# Side-chain mutations at a nanobody interface with a T9SS sorting domain

The starting design was a 113-residue nanobody (VHH), modelled against a strand-and-loop surface of the T9SS type A sorting domain-containing protein from a Balneolaceae bacterium. All structures and binding outcomes described here were computed, and none was measured. Numbering is sequential along each chain and follows no antibody scheme.

Target sequence: MLKFSAGGEFLYAATQGEGVFRYQLREVVTTSTEPSLDVPKQIRLNQNYPNPFNPSTVIRYSLAQAAMVQLEVFDTSGRKVATLVHRHKAAGEHTVTFDASKLSSGIYLYKLNANGHQISRKMTLVK

Starting design: QVQLQESGGGLVQAGGSLRLSCAASGNISSLLFIGWYRQAPGKEREFVAAIFDDGDTIYADSVKGRFTISRDNAKNTVYLQMNSLKPEDTAVYYCASEFLEYWGQGTQVTVSS

Predicted structure:
């Protein structure tokens, strides 16, 4: 603790709670990148996050153009255990949450089908 | 299109070893995974092991520590090394690609006591 300061630091120990307010003002300046208006160049299926997960995870995908989308989850025996998306989606970035609370721990596969393309990835449920 | 063909089955005494091969007609590195499954008489086909495109492997609990799955991209082949075999491992063994779209005819493994 400073016992003295040239500018009355003792008073400002109580007012330095406003230092948090200064961080918030810099937030506008430090917003480094608004997303570009770029449409994704190609269809993509991202790795789920978190992975491993328990019991919920988020799957992100992107479309270069509007398409009918199927996003399905399978176990390693090839049985479908969920349909997460089955509808028309616009070009751009999308997310969906998968809740596996009713499933057993293990490896699951998720498959994106859109516009004649298929992309698959694996995810790990650890309960 | 990928075609899979199993080989390497046979009769072996309990405690013995066999190595199964799954030869592919297409590039196996383009598949998400290739897996081994087995079916004993009167039972449903069950998962044994799989190897993924990133090299990860998974095993059924009943074979962990005894079986090892591997692949050789140069030979376009996936292997299942089966050690410490037990009579309950007796089955027809199949390899299959992701989502079970392509199957071979299977190879018989018989483990006698």

In CDR1, binder Leu32 lay against target Leu109, Ser120 and Arg121, and binder Phe33 also touched Leu109. From CDR2, Phe52 covered target Ile107, Leu109 and Lys122, Asp54 and Asp56 formed salt bridges with that lysine, and Ile58 reached target Thr76 and Ile107. In CDR3, Phe99 met target Phe74, Leu109, Lys111 and Ser120, while Leu100 rested on the target loop at Ser77 and Gly78. Framework Tyr37 hydrogen-bonded to the backbone of target Thr76, which framework Phe47 also contacted.

Each variant was built from, and compared with, the best design up to that point, called the incumbent.

## CDR3 at the target loop

Binding to the target under L100V was predicted to be impaired. Binder Leu100 had contacted target Ser77 and Gly78, whereas the valine variant yielded no reliable pose. Valine is shorter and branches nearer the backbone, so it may not have reached the loop. Leucine was retained.

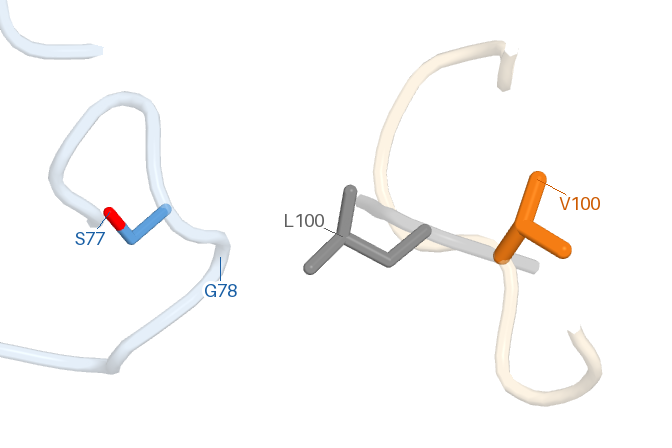
L100V overlaid on the earlier design's pose, with the old side chain in gray, the new one in orange, and target Ser77 and Gly78 in blue. Only one of the repeated predictions is pictured each time, with dashes for its possible hydrogen bonds; some don't hold up in repeat predictions, and the text doesn't count them.

## CDR2 around target Ile107 and Lys122

For the D54W variant, the computed strength of binding shrank. Tryptophan cannot form the salt bridge that binder Asp54 had made with target Lys122, and the variant could not be placed with confidence. Loss of the charge was a plausible cause, and Asp54 stayed.

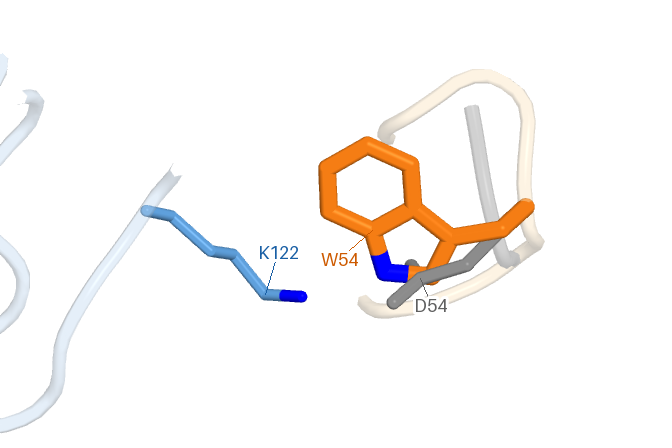
D54W laid onto the earlier design's pose, beside target Lys122.

F52L amounted to a predicted downgrade to binding. The ring of binder Phe52 had spanned target Ile107, Leu109 and Lys122, but with leucine the binding geometry was uncertain. Hydrophobicity alone was apparently insufficient without a broad, flat face, and the mutation was dropped.

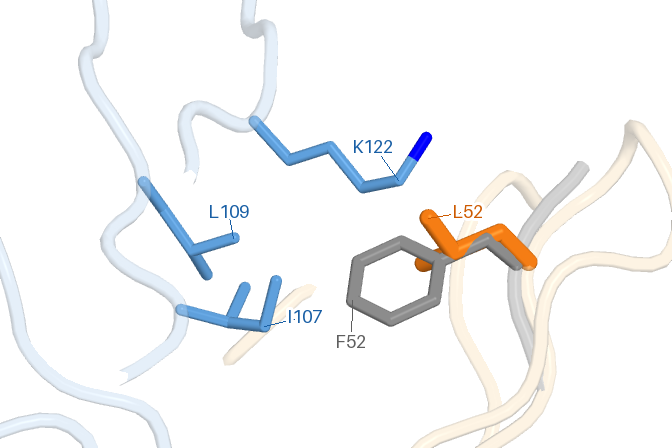
F52L superimposed on the earlier design's pose, with target Ile107, Leu109 and Lys122.

With I58M, the binder was predicted to be poorer than the incumbent, which was kept. Binder Ile58 had touched target Thr76 and Ile107, and no dependable pose emerged for methionine. A longer, more flexible chain may have suited this spot less well than a compact, β-branched one.

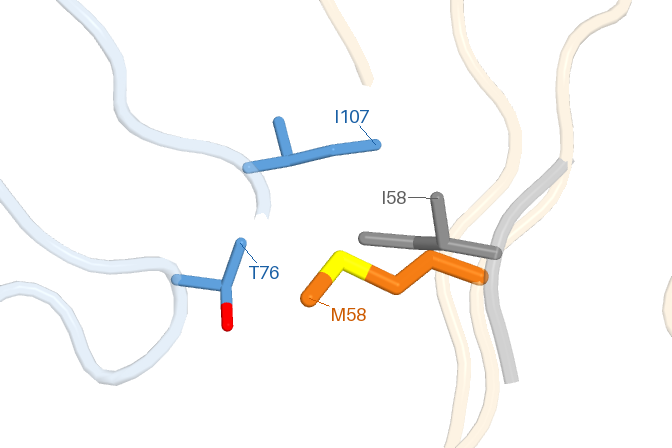
I58M shown with target Thr76 and Ile107.

Variant F52W, modelled against the target, showed a loss in affinity and was set aside. Tryptophan preserved the aromatic character of binder Phe52, yet gave no well-defined complex. Together with the leucine result, this suggested that the site over target Ile107, Leu109 and Lys122 was selective for size and shape.

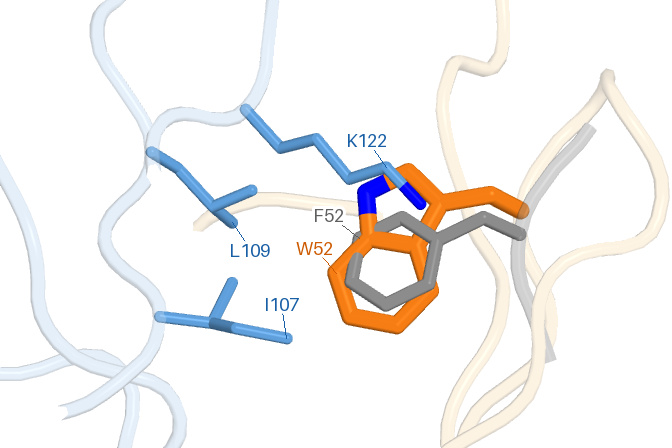
F52W near target Ile107, Leu109 and Lys122.

Variant D56Y behaved as a compromised binder in the prediction. Binder Asp56 had both leaned against target Lys122 and paired with its charge, while the tyrosine variant had no trustworthy placement. A neutral ring probably could not replace that ion pair. The starting design remained the incumbent.

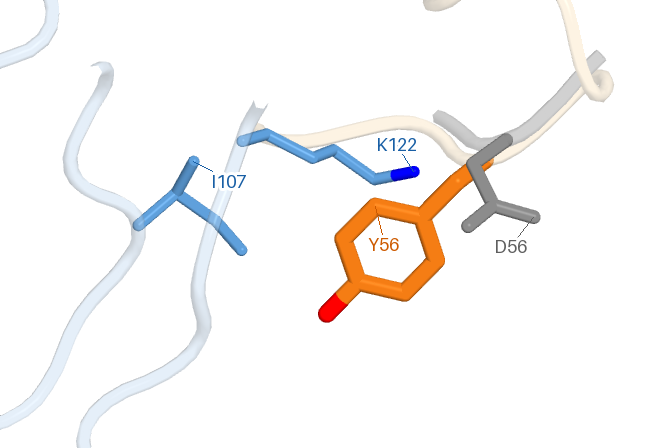
D56Y alongside target Ile107 and Lys122.

## CDR1 and the neighbouring contacts

Predicted binding under F33M was greatly improved. Binder Phe33 had contacted target Leu109, whereas Met33 contacted target Thr76, and the nanobody shifted on the surface. Replacing a rigid ring with a flexible chain may have let the surrounding residues settle more favorably, although the exchanged contact alone did not explain so large an effect. This variant became the incumbent.

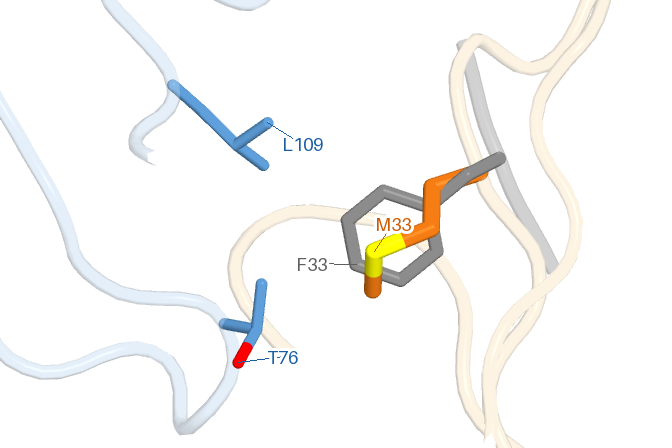
F33M with target Thr76 and Leu109.

For the F52R variant, the modelled strength of binding fell sharply. Arginine put a positive charge where binder Phe52 had met the hydrophobic target residues Ile107 and Leu109 and the positively charged Lys122. No confident complex was obtained, consistent with lost nonpolar contact and possible repulsion. Phenylalanine was kept.

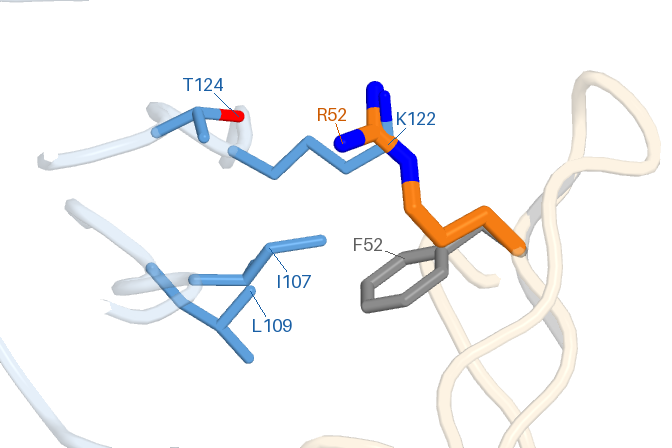
F52R overlaid on the earlier design's pose, with target Ile107, Leu109, Lys122 and Thr124.

Together, L32S and L100N were a major downgrade to predicted binding. Binder Leu32 had lain on target Leu109, Ser120 and Arg121, and binder Leu100 on target Ser77 and Gly78. With polar residues at both positions, the pose was unresolved. Reduced hydrophobic burial was a reasonable explanation, but the two effects could not be separated, and neither mutation was adopted.

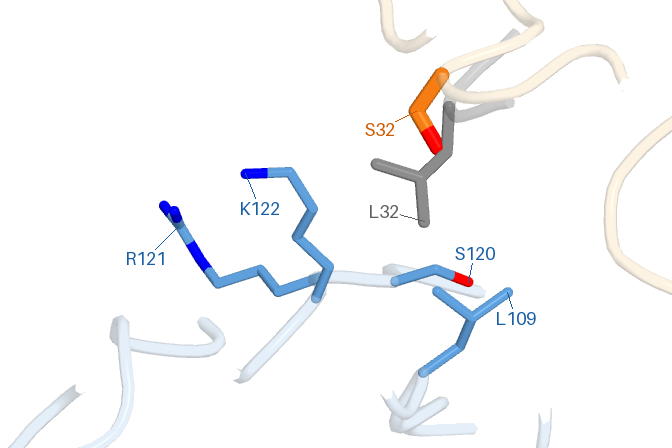
L32S laid onto the earlier design's pose, with target Leu109, Ser120, Arg121 and Lys122.

## CDR2 and its flanking loops

D56E gave a binder expected to be better than the incumbent. Binder Glu56 kept the salt bridge to target Lys122, while its nonpolar contact moved from that lysine to target Ile107 and the pose shifted. The extra methylene probably allowed it to touch the hydrophobic strand without giving up the charge pairing that tyrosine had lacked. D56E was carried forward with F33M.

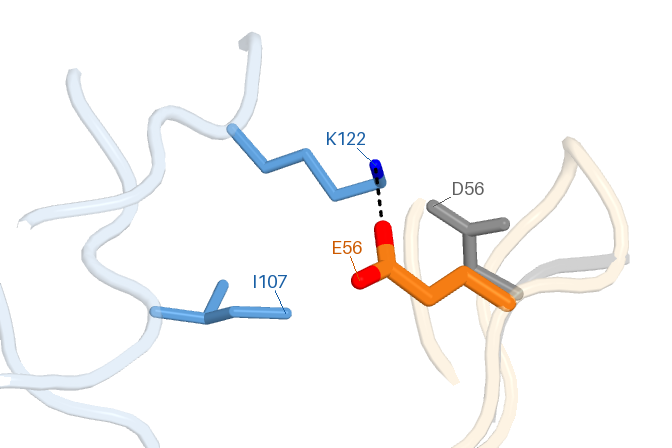
D56E shown with target Ile107 and Lys122.

The variant combining F52Y and F99S showed a large computed loss in affinity and was discarded. It added a hydroxyl to binder Phe52 and removed the ring of binder Phe99, which had contacted target Phe74, Leu109, Lys111 and Ser120. No reliable pose resulted. Serine could hardly cover the same area, but the tyrosine may also have contributed.

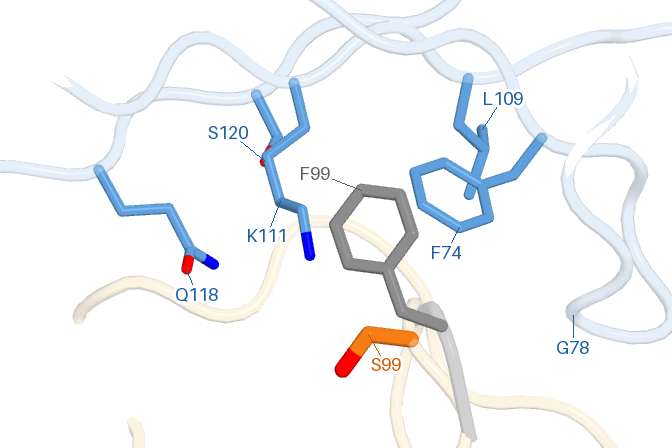
F99S superimposed on the earlier design's pose, with target Phe74, Gly78, Leu109, Lys111, Gln118 and Ser120.

The variant carrying D54S and I58V behaved as a severely compromised binder in the model. Binder Ser54 made a hydrogen bond to target Lys122 in place of the salt bridge, and binder Val58 kept target Ile107 but lost Thr76. The weaker electrostatic pairing may have mattered, although neither mutation was tested alone. The incumbent was unchanged.

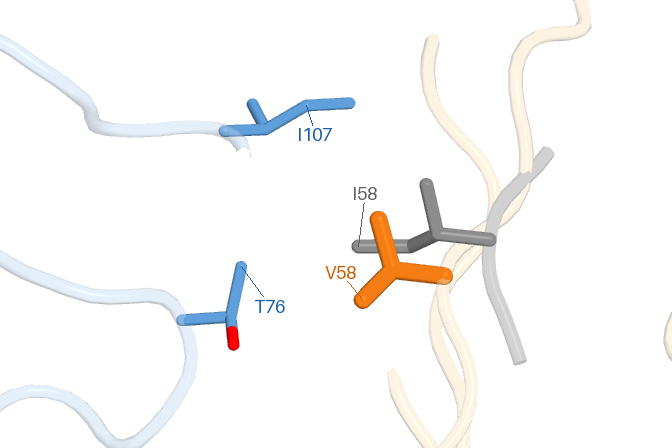
I58V beside target Thr76 and Ile107.

Binding under L31F and I58T together was predicted to be improved, and both entered the incumbent. Binder position 31 made no consistent target contact as either leucine or phenylalanine. Binder Thr58, β-branched like isoleucine but smaller and more polar, kept target Ile107 and gave up Thr76. These contacts did not explain the gain, and neither mutation could be credited individually. Valine had lost the same Thr76 contact, which pointed tentatively to D54S as the liability in the preceding variant.

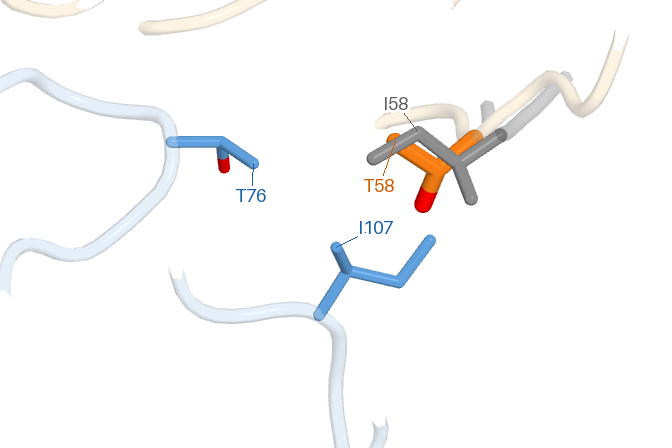
I58T beside target Thr76 and Ile107.

For the F52G variant, the predicted strength of binding dropped steeply. Binder Gly52 only grazed target Ile107 and Lys122 and no longer reached Leu109. Binder Glu56 also lost both its Ile107 contact and its salt bridge to Lys122. New contacts from binder Tyr37 to target Thr76 and from binder Glu98 to target Leu109 did not compensate. The ring therefore appeared to support neighbouring interactions as well as its own, and it was retained.

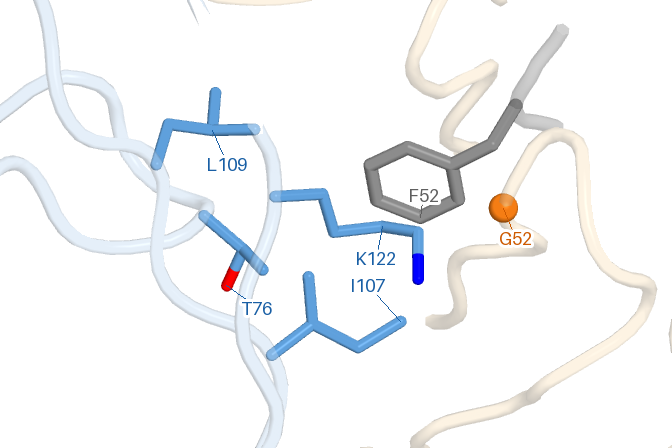
F52G with target Thr76, Ile107, Leu109 and Lys122.

D54Y was a substantial downgrade to computed binding and was rejected. Binder Tyr54 merely brushed target Lys122, where aspartate had formed a salt bridge. Binder Asp53 took up a salt bridge with the lysine and binder Leu32 gained contact with it, but binder Glu56 and Thr58 both lost target Ile107. A substitute ion pair was apparently not enough once the rest of CDR2 was disturbed.

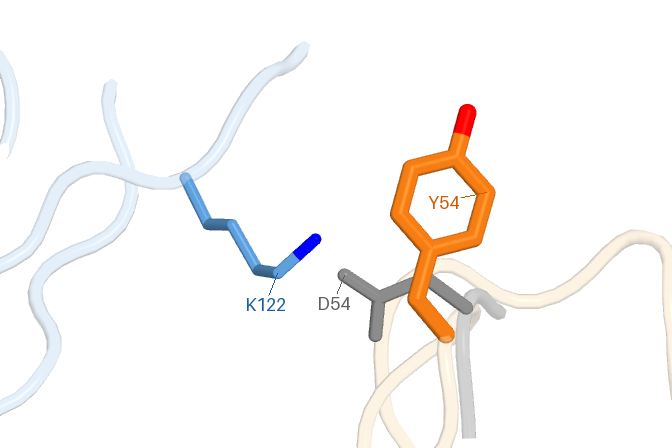
D54Y next to target Lys122.

With D54T, the binder was predicted to be poorer than the incumbent. Binder Thr54 still lay against target Lys122 but could not pair with its charge. Because this small residue also fell short, bulk alone was unlikely to explain the tryptophan and tyrosine results. The missing carboxylate was the common feature, and aspartate stayed.

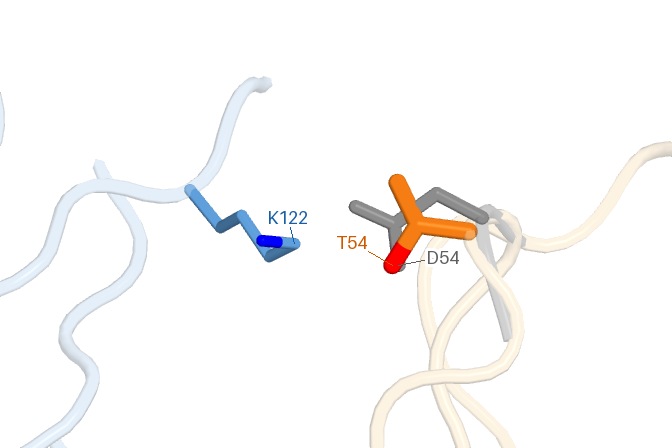
D54T next to target Lys122.

## CDR3 and CDR1 around target Leu109

Variant E98L, modelled against the target, showed a loss in affinity and was not kept. Binder Glu98 had made only marginal contact with target Leu109, whereas Leu98 sat against it, and binder Phe47 gained contact with target Ser77. The added contacts did not account for the decline, so the glutamate may have had a role they did not capture.

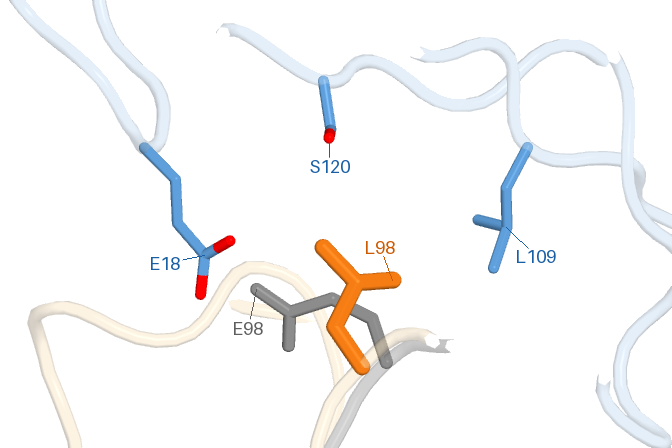
E98L shown with target Glu18, Leu109 and Ser120.

The variant with D54S and L100W behaved as a much weaker binder in the prediction. Binder Ser54 again offered target Lys122 a hydrogen bond instead of a salt bridge. Binder Trp100 kept target Ser77 and Gly78 and extended to Phe74 and Thr76. The pose shifted, and binder Glu98 gained target Leu109, but binder Phe99 lost target Phe74 and Leu109 and binder Thr58 lost target Ile107. The indole may have displaced Phe99, though its effect could not be separated from that of D54S. Both mutations were dropped.

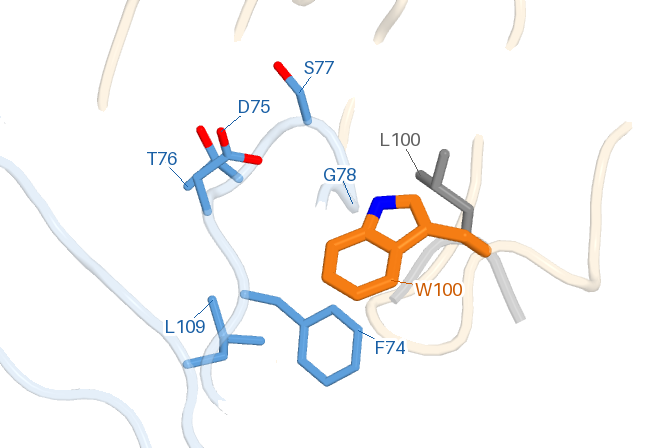
L100W with target Phe74, Asp75, Thr76, Ser77, Gly78 and Leu109.

Binding under L32Y was predicted to be strongly impaired. Binder Tyr32 retained the leucine's contacts with target Leu109, Ser120 and Arg121, and also touched target Lys122 and hydrogen-bonded to its backbone. Binder Glu56 gained nonpolar contact with the same lysine. Nothing in these contacts explained the loss, and the larger footprint was no guide to the outcome. Leucine was retained.

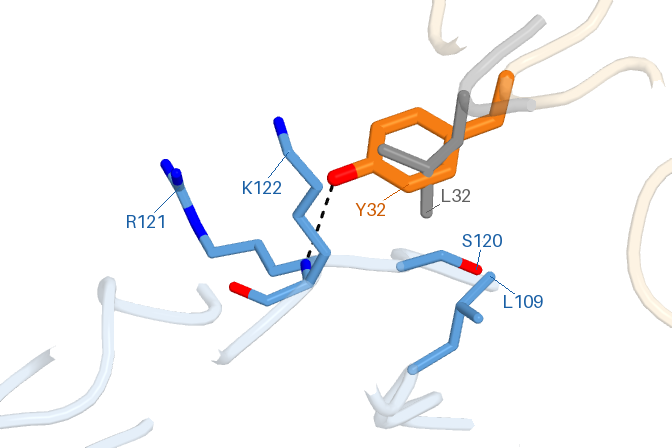
L32Y against target Leu109, Ser120, Arg121 and Lys122.

## The resulting design and what the target favors

The best design carried L31F, F33M, D56E and I58T. It had a confidently modelled interface and was predicted to bind far better than the starting nanobody.

Final design: QVQLQESGGGLVQAGGSLRLSCAASGNISSFLMIGWYRQAPGKEREFVAAIFDDGETTYADSVKGRFTISRDNAKNTVYLQMNSLKPEDTAVYYCASEFLEYWGQGTQVTVSS

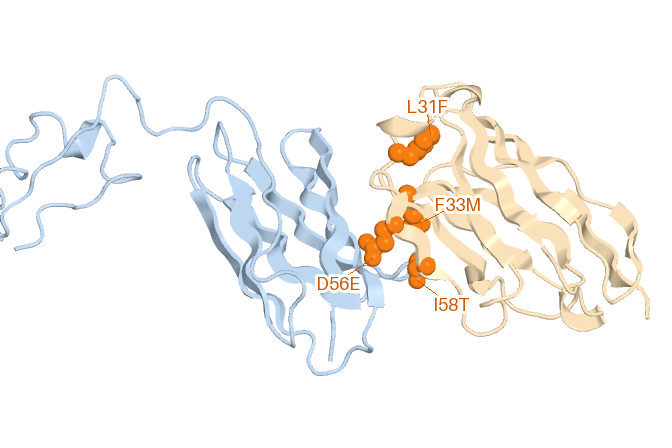
The whole final complex, with the target in pale blue, the binder in pale orange, and side chains that differ from the start as orange spheres.

The predictions favored well-fitted hydrophobic side chains over the target strands. Binder position 52 preferred phenylalanine over target Ile107, Leu109 and Lys122, and smaller, larger or positively charged replacements all fared worse. Leucine suited binder position 32, against target Leu109, Ser120 and Arg121, and position 100, at the target Ser77–Gly78 loop. Binder Phe99 covered the patch around target Phe74 and Leu109, although it was only ever replaced alongside another mutation. Framework Tyr37 and Phe47 held target Thr76 and were not varied.

Target Lys122 favored acidic partners, with aspartate at binder position 54 and glutamate, which also reached target Ile107, at position 56. Methionine was strongly preferred to phenylalanine at binder position 33, perhaps indirectly, since it was not among the final design's contacting residues. Threonine at binder position 58 was supported only in combination with Phe31.

The predictions argued against neutralizing the acids at binder positions 54 and 56, altering the Phe52 ring, shortening Leu100, or placing methionine at position 58. They also disfavored tyrosine at position 32 and leucine at position 98, both of which added contacts yet lowered the expected affinity.